# A Helical Minibinder on the Surface of S23 Ribosomal Protein

Let's begin with the surface our binder covers, a mostly helical face of S23 ribosomal protein from the Parcubacteria group. It offers exposed hydrophobic side chains, including valines, a methionine and a phenylalanine, interspersed with serines, glutamates and lysines.

Here is the target: MNPPPQLQAKNLVPVVIKLKDSYKLWQVLLAILPKTLRYSMGIKIDSLFVEVIEYTSMASFLEKSEKLPYLKVAIRKIDTIKILLMIVWENRGIDDKKYITISESLNEVGKMLGGWSGQLIKSASVKTSA

And here is the starting binder, 73 residues long: DEEYEELQKKYRPEFRELFEKSEAEEAEIESSPGGSPEEKAAAIRRRRRERAEKILPLINEFLVEYAKLEEQQ

Predicted complex (target, then binder):
């Protein structure tokens, strides 16, 4: 497999699939969180997840010159979600297996968004005059 | 590549409209004179969850269409 350097549609589909699956998994975890975490940390994580979905969707479907700001926000929110999930895990809100599964899923999303962002930065640097 | 770009353009207006409506709604909640900061945050979180339920089906529709293009390749 040899992806073209300029093919943005191929990057979009894998990250969108991974993000959708991550959110479905998160919804299952949210439903089983202890009450002391569900209505505090759980709700915060869910809100960030939705923002990642919104910003990634905008980046996915907007023109190339508009994508980068939305990708940067999505990446920061993924990083924040991972930190909050670690705190939930440390407080015994989810077991090791569930924590590893969701964390690995989000790591993949983060790598895809980061790689995409890097490609756009290189393109913008070459073309940017203002 | 033209086919993939056209598919993205097909869904672009709907996603842009959803996002802009979402931003306007949240800004209105944040700027309203009523409610504590905690109540406003909760309302925003609820609206975000509701929007995810609208966005995910659209993503699924796009993925189905994308898969059809891949089969033609």
């Amino acid at each position: 497999m040899n992806p073209p350097p300029q093919l943005q549609a191929k990057n979009l589909v894998p990250v969108v699939i991974k993000l959708k699956d991550s959110y479905k998994l998160w919804q299952v975890l949210l439903a089983i969180l202890p009450k002391t975490l569900r209505y505090s940390m759980g709700i915060k994580i869910d809100s960030l997840f939705v923002e990642v979905i919104e910003y990634t969707s905008m980046a996915s479907f907007l023109e190339k010159s508009e994508k980068l700001p939305y990708l940067k926000v999505a990446i920061r929110k993924i990083d924040t979600i991972k930190i909050l999930l670690m705190i939930v895990w440390e407080n015994r809100g989810i077991d090791d297996k569930k924590y590893i599964t969701i964390s690995e899923s989000l790591n993949e999303v983060g790598k895809m968004l980061g790689g995409w962002s890097g490609q756009l930065i290189k393109s913008a640097s070459v073309k940017t005059s203002a | 590549d033209e086919e993939y770009e056209e598919l993205q353009k097909k869904y672009r207006p709907e996603f842009r409209e959803l996002f802009e409506k979402s931003e306007a709604e949240e800004a209105e909640i944040e700027s309203s004179p009523g409610g504590s900061p905690e109540e406003k945050a909760a309302a925003i979180r609820r609206r975000r969850r509701e929007r995810a339920e609208k966005i995910l089906p659209l993503i699924n529709e796009f993925l189905v269409e994308y898969a059809k293009l891949e089969e033609q390749q």

The structures and outcomes we discuss are all computed rather than measured, so read every effect on binding as a prediction.

The binder's first helix lies across target Met58 and Phe61. Its second runs from target Ile43, past Glu51 and Glu54, toward Lys20 and Val13. Each candidate makes one or two replacements in the baseline, our best binder up to that point.

## The second helix, facing target Lys20 and Val16

We start with N60E, which ranks better. Binder Asn60 only grazes target Lys20, whereas glutamate rests against it and forms a salt bridge. The extra reach and negative charge probably account for the gain, and Glu60 joins the baseline.

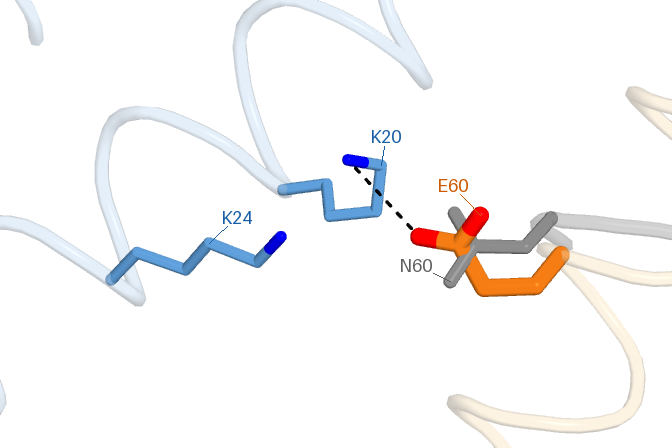
N60E beside target Lys20 and Lys24, with the old side chain gray, the new one orange and target residues blue. These views use one predicted model apiece and draw its polar contacts as dashes; the discussion ignores those that don't recur across predictions.

Next door, I59F ranks worse. Binder Ile59 touches target Val16, and phenylalanine keeps that contact while reaching target Ser57, Ser60 and Phe61. The added contacts don't explain the decline, though a rigid ring may fit this space less comfortably. We keep isoleucine.

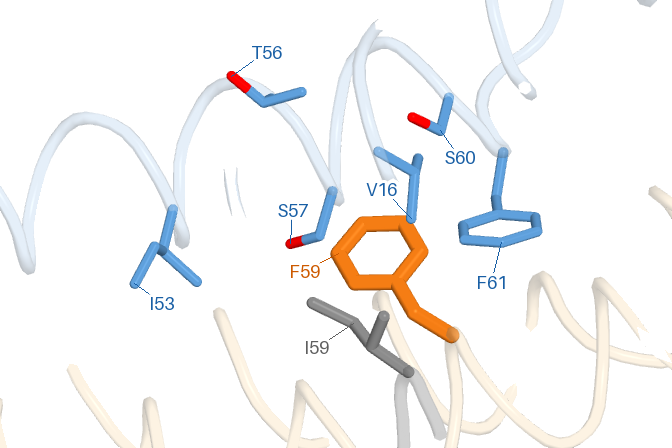
I59F among target Val16, Ser57, Ser60 and Phe61.

With I55R, the candidate ranks far worse. Binder Ile55 lies against target Glu54, so you might expect arginine to find a salt bridge there. Instead, the binder can no longer be placed reliably. Perhaps this position needs compact hydrophobic packing that a long, charged side chain cannot supply.

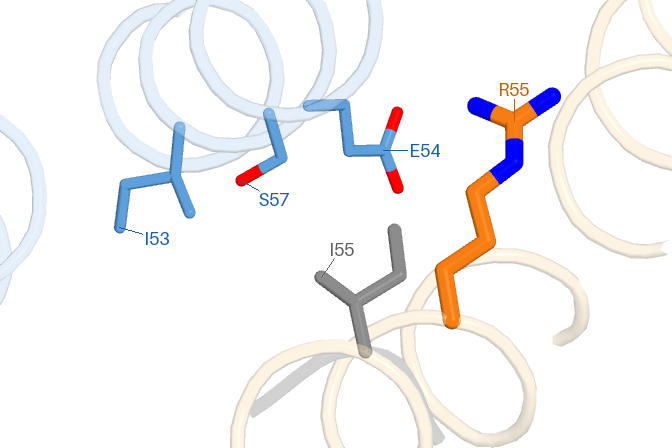
I55R near target Ile53, Glu54 and Ser57.

## The first helix, over target Met58 and Phe61

The pair D1Y/F15S ranks far worse. Binder Asp1 has no lasting target contact, while Phe15 sits against target Ser57 and Phe61. The candidate gives no dependable complex to inspect. Losing the aromatic ring at position 15 is the likelier cause, but we cannot separate the two replacements.

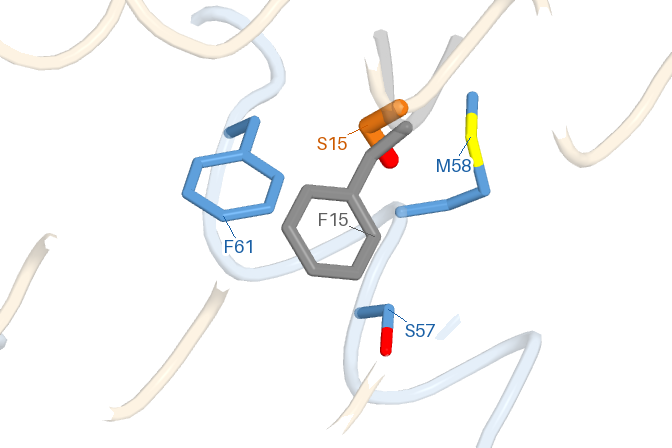
F15S facing target Ser57, Met58 and Phe61.

D1E/R16F ranks worse than the baseline. Binder position 1 still makes no steady contact. At position 16, a salt bridge to target Glu66 gives way to packing against target Met58. Binder Arg12 also loses its bridge to target Glu63, and binder Gln8 its hydrogen bond to the target backbone. The new hydrophobic contact apparently fails to repay these polar losses.

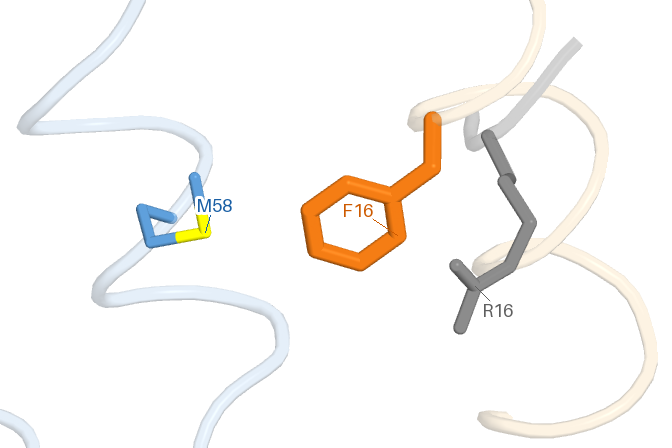
R16F beside target Met58, with the old binder laid onto the new pose.

## Charged residues around the interface

Now take R48E/L63V, which ranks worse. Binder Arg48 forms a hydrogen bond to target Ser47 and a salt bridge with target Glu51. Glutamate preserves the hydrogen bond but brings like charges together. Meanwhile, shortening binder Leu63 removes its contact with target Ile17. Repulsion, lost packing or both could be responsible.

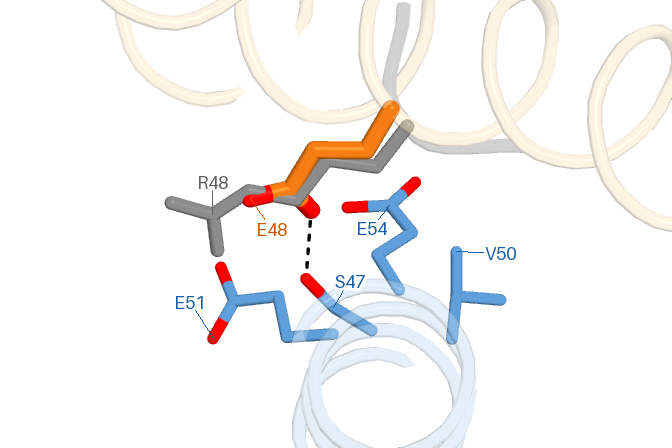
R48E alongside target Ser47, Val50, Glu51 and Glu54.

E60Y gives a candidate that ranks far worse. Tyrosine removes the charge that pairs with target Lys20, and the binder's placement becomes uncertain. Since glutamate also outranks asparagine here, the salt bridge looks like the valuable feature.

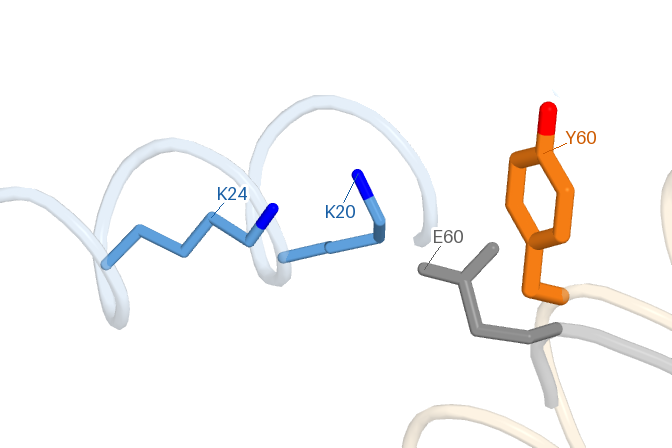
E60Y opposite target Lys20 and Lys24.

When we make D1I/R16M, the design ranks worse. No trustworthy arrangement emerges, so the new contacts are unknown. Methionine cannot reproduce the salt bridge from binder Arg16 to target Glu66, which echoes the phenylalanine result. Both candidates also alter binder Asp1, however, so the case for arginine remains an inference.

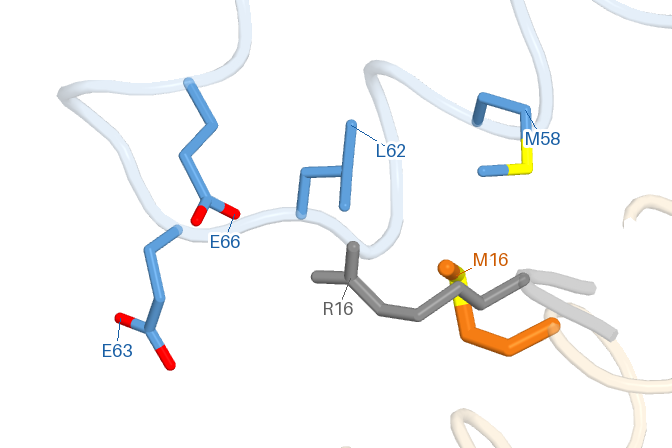
R16M with target Met58, Leu62, Glu63 and Glu66.

## Between target Ala9 and Phe61

Y4A ranks about the same. Binder Tyr4 only brushes target Ala9, and alanine has no persistent contact at all. The ring seems to contribute little in this setting, but removing it brings no advantage, so the baseline stands.

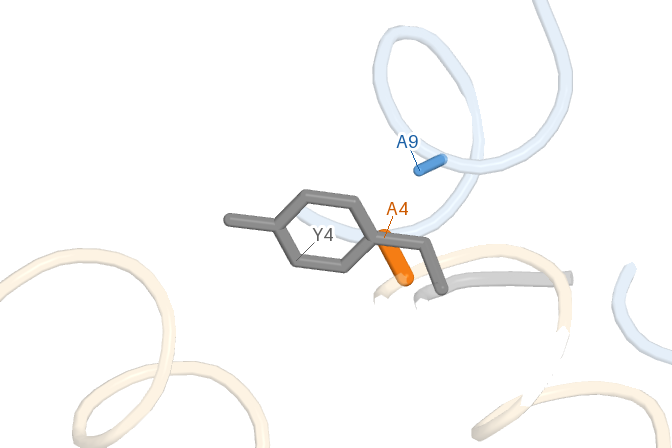
Y4A next to target Ala9.

Back on the second helix, I59Y ranks worse. Like phenylalanine, tyrosine retains the contact with target Val16 and extends to target Ser57, Ser60 and Phe61. It even forms a hydrogen bond to that Ser60, although binder Tyr66 loses touch with target Val13. Both rings touch more of the target and fare less well, suggesting that fit matters more here than reach.

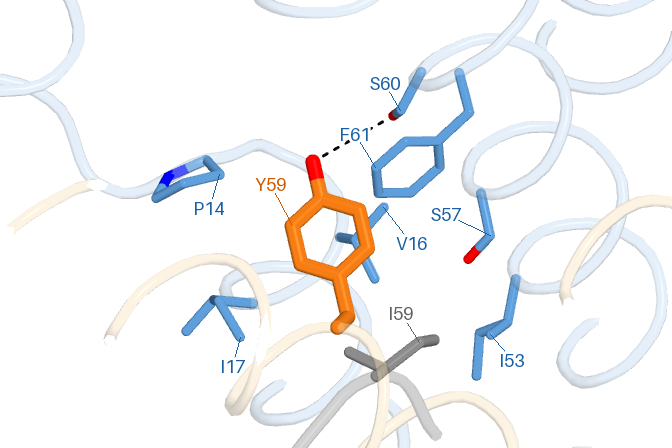
I59Y surrounded by target residues including Val16, Ser57, Ser60 and Phe61.

F62Y leaves the ranking essentially unchanged. Binder Phe62 contacts target Leu12 and Phe61, while tyrosine contacts target Val13 and Phe61. The aromatic packing survives, and the added hydroxyl appears to be tolerated without helping. Phenylalanine stays.

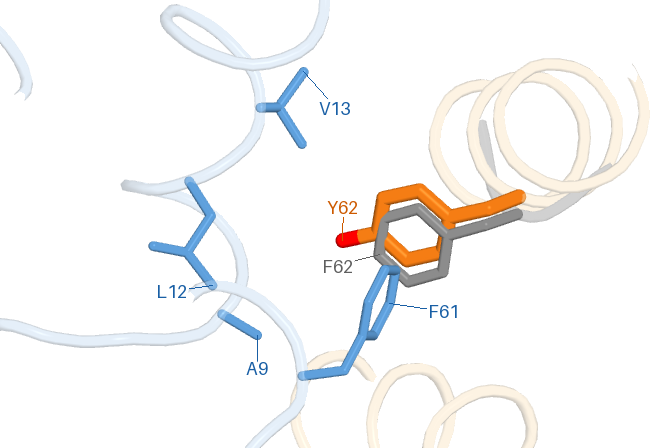
F62Y among target Ala9, Leu12, Val13 and Phe61.

## Along the target helix from Ile43 to Phe61

Our next candidate, R45L, ranks far worse. Binder Arg45 leans against target Ile43 and Ser47, and with leucine the complex has no well-defined arrangement. The arginine makes no salt bridge to the target, so its contacts hardly explain a drop this large.

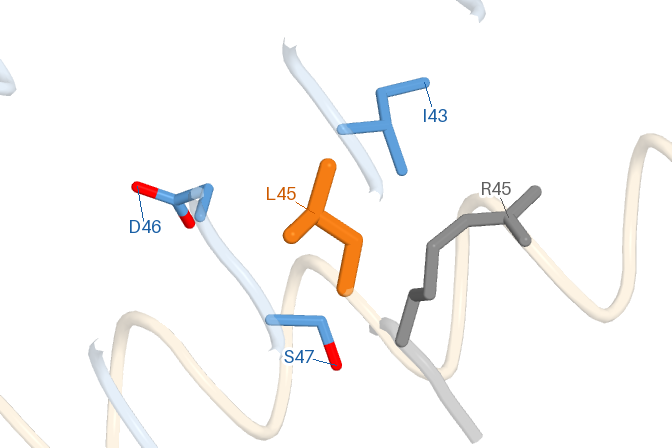
R45L near target Ile43, Asp46 and Ser47.

F15Y/A42D ranks far better and becomes the baseline. Binder Tyr15 keeps the ring's contacts with target Ser57 and Phe61, adds target Met58, and forms a hydrogen bond to the backbone of target Glu54. Binder position 42 has no steady target contact before or after.

Tyrosine is the plausible source of the gain, since it adds a directional bond while preserving the packing. Still, neither replacement is tested alone, and both go forward.

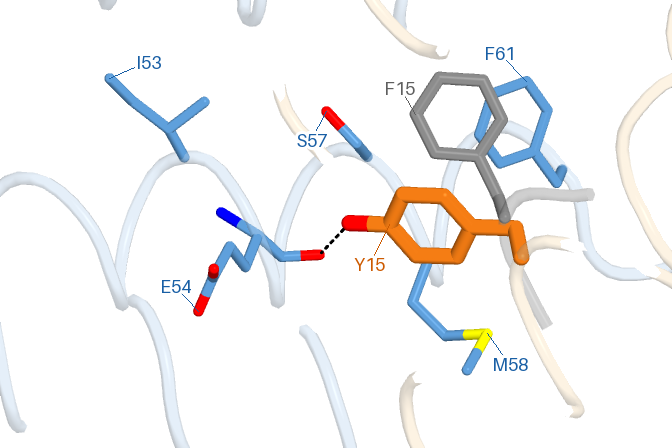
F15Y against target Ile53, Glu54, Ser57, Met58 and Phe61.

On that baseline, I55L/L56F ranks better. Beforehand, binder Ile55 scarcely reaches target Glu54, and binder Leu56 only skims target Ile53. Now Leu55 settles against that glutamate, while Phe56 covers target Val50, Ile53 and Glu54. Remember that even glutamate has a hydrocarbon stem available for packing. Together the replacements seem to fill a loose part of the interface, and we keep both.

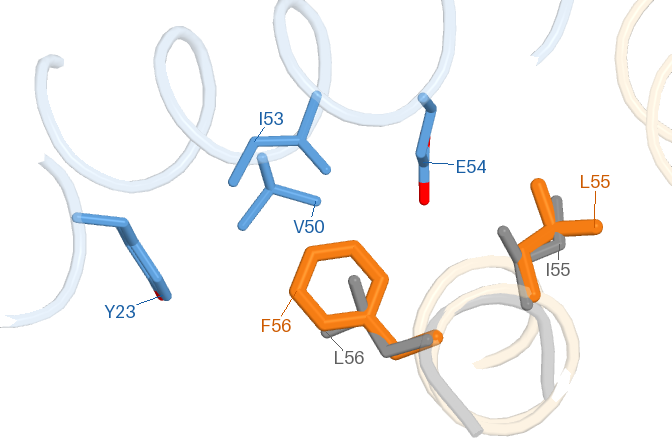
I55L/L56F facing target Tyr23, Val50, Ile53 and Glu54.

## The edges of the covered surface

Q8Y ranks roughly level with the baseline. Binder Gln8 forms a hydrogen bond to the backbone of target Ser60, whereas tyrosine lies against target Phe61. Binder Tyr4 also loses its contacts with target Asn11 and Val13. Gains and losses may simply cancel, and glutamine remains.

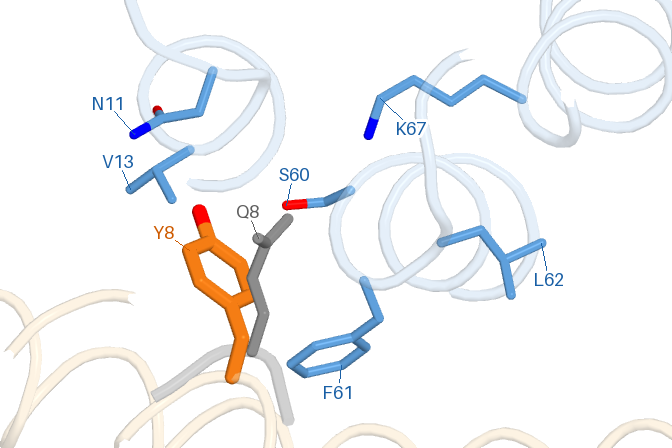
Q8Y with nearby target residues including Asn11, Val13, Ser60 and Phe61.

R45L, made this time in the current baseline, again ranks far worse. Here binder Arg45 has no stable target contact, yet leucine engages target Leu30, Ile43 and Asp46. The binder shifts, picking up target Tyr39 while its own Tyr4 loses contact with target Asn11 and Val13.

One reading that fits both attempts is that a hydrophobic residue here draws the binder away from a more favorable placement. The arginine might also support the binder's own fold.

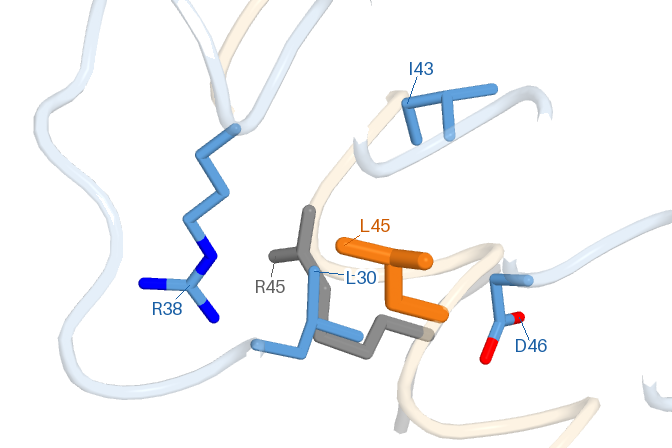
R45L with target Leu30, Arg38, Ile43 and Asp46, the old binder laid onto the new pose.

For L63I/A67Q, the ranking hardly moves. Binder Leu63 contacts target Val16, while isoleucine meets target Ile17 and Lys20 instead. Binder Gln67 just reaches target Ile17, where alanine makes no steady contact, and binder Arg12 loses its salt bridge to target Glu63. This looks like an even exchange, and neither replacement is kept.

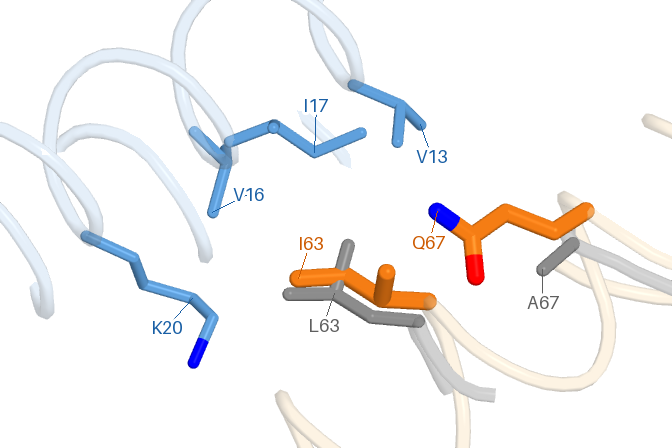
L63I/A67Q beside target Val13, Val16, Ile17 and Lys20.

## The interface as a whole

The best design overall carries F15Y/A42D/I55L/L56F/N60E. It ranks far better than the start, and its interface is predicted with confidence.

Here is its sequence: DEEYEELQKKYRPEYRELFEKSEAEEAEIESSPGGSPEEKADAIRRRRRERAEKLFPLIEEFLVEYAKLEEQQ

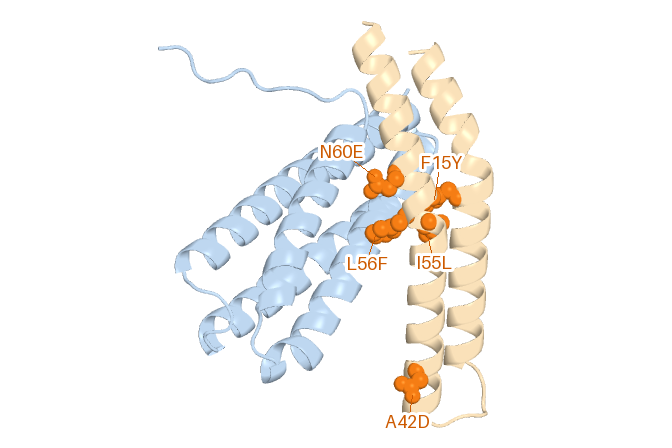
The whole final complex, with the target pale blue, the binder pale orange and side chains that differ from the start as orange spheres.

So what does this target want? On the binder's first helix, the predictions favor an aromatic residue at position 15, with tyrosine covering target Met58 and Phe61 while bonding to the backbone of target Glu54. Binder Tyr11 and Phe19 extend that aromatic surface, though neither is varied. On the second helix, they favor Leu55 and Phe56 together over target Val50, Ile53 and Glu54, a compact isoleucine at 59, and either phenylalanine or tyrosine at 62.

Around this packing, they favor complementary charges. The clearest case is binder Glu60 opposite target Lys20. Paired replacements also support binder Arg16 opposite target Glu66 and binder Arg48 opposite target Glu51. Binder positions 4 and 8 appear more forgiving.

The predictions argue against serine at binder position 15, arginine at 55, aromatic rings at 59, tyrosine at 60, leucine at 45, and an acid facing target Glu51. As positions 45 and 59 show us, a side chain can touch more of the target and still leave the design ranking worse.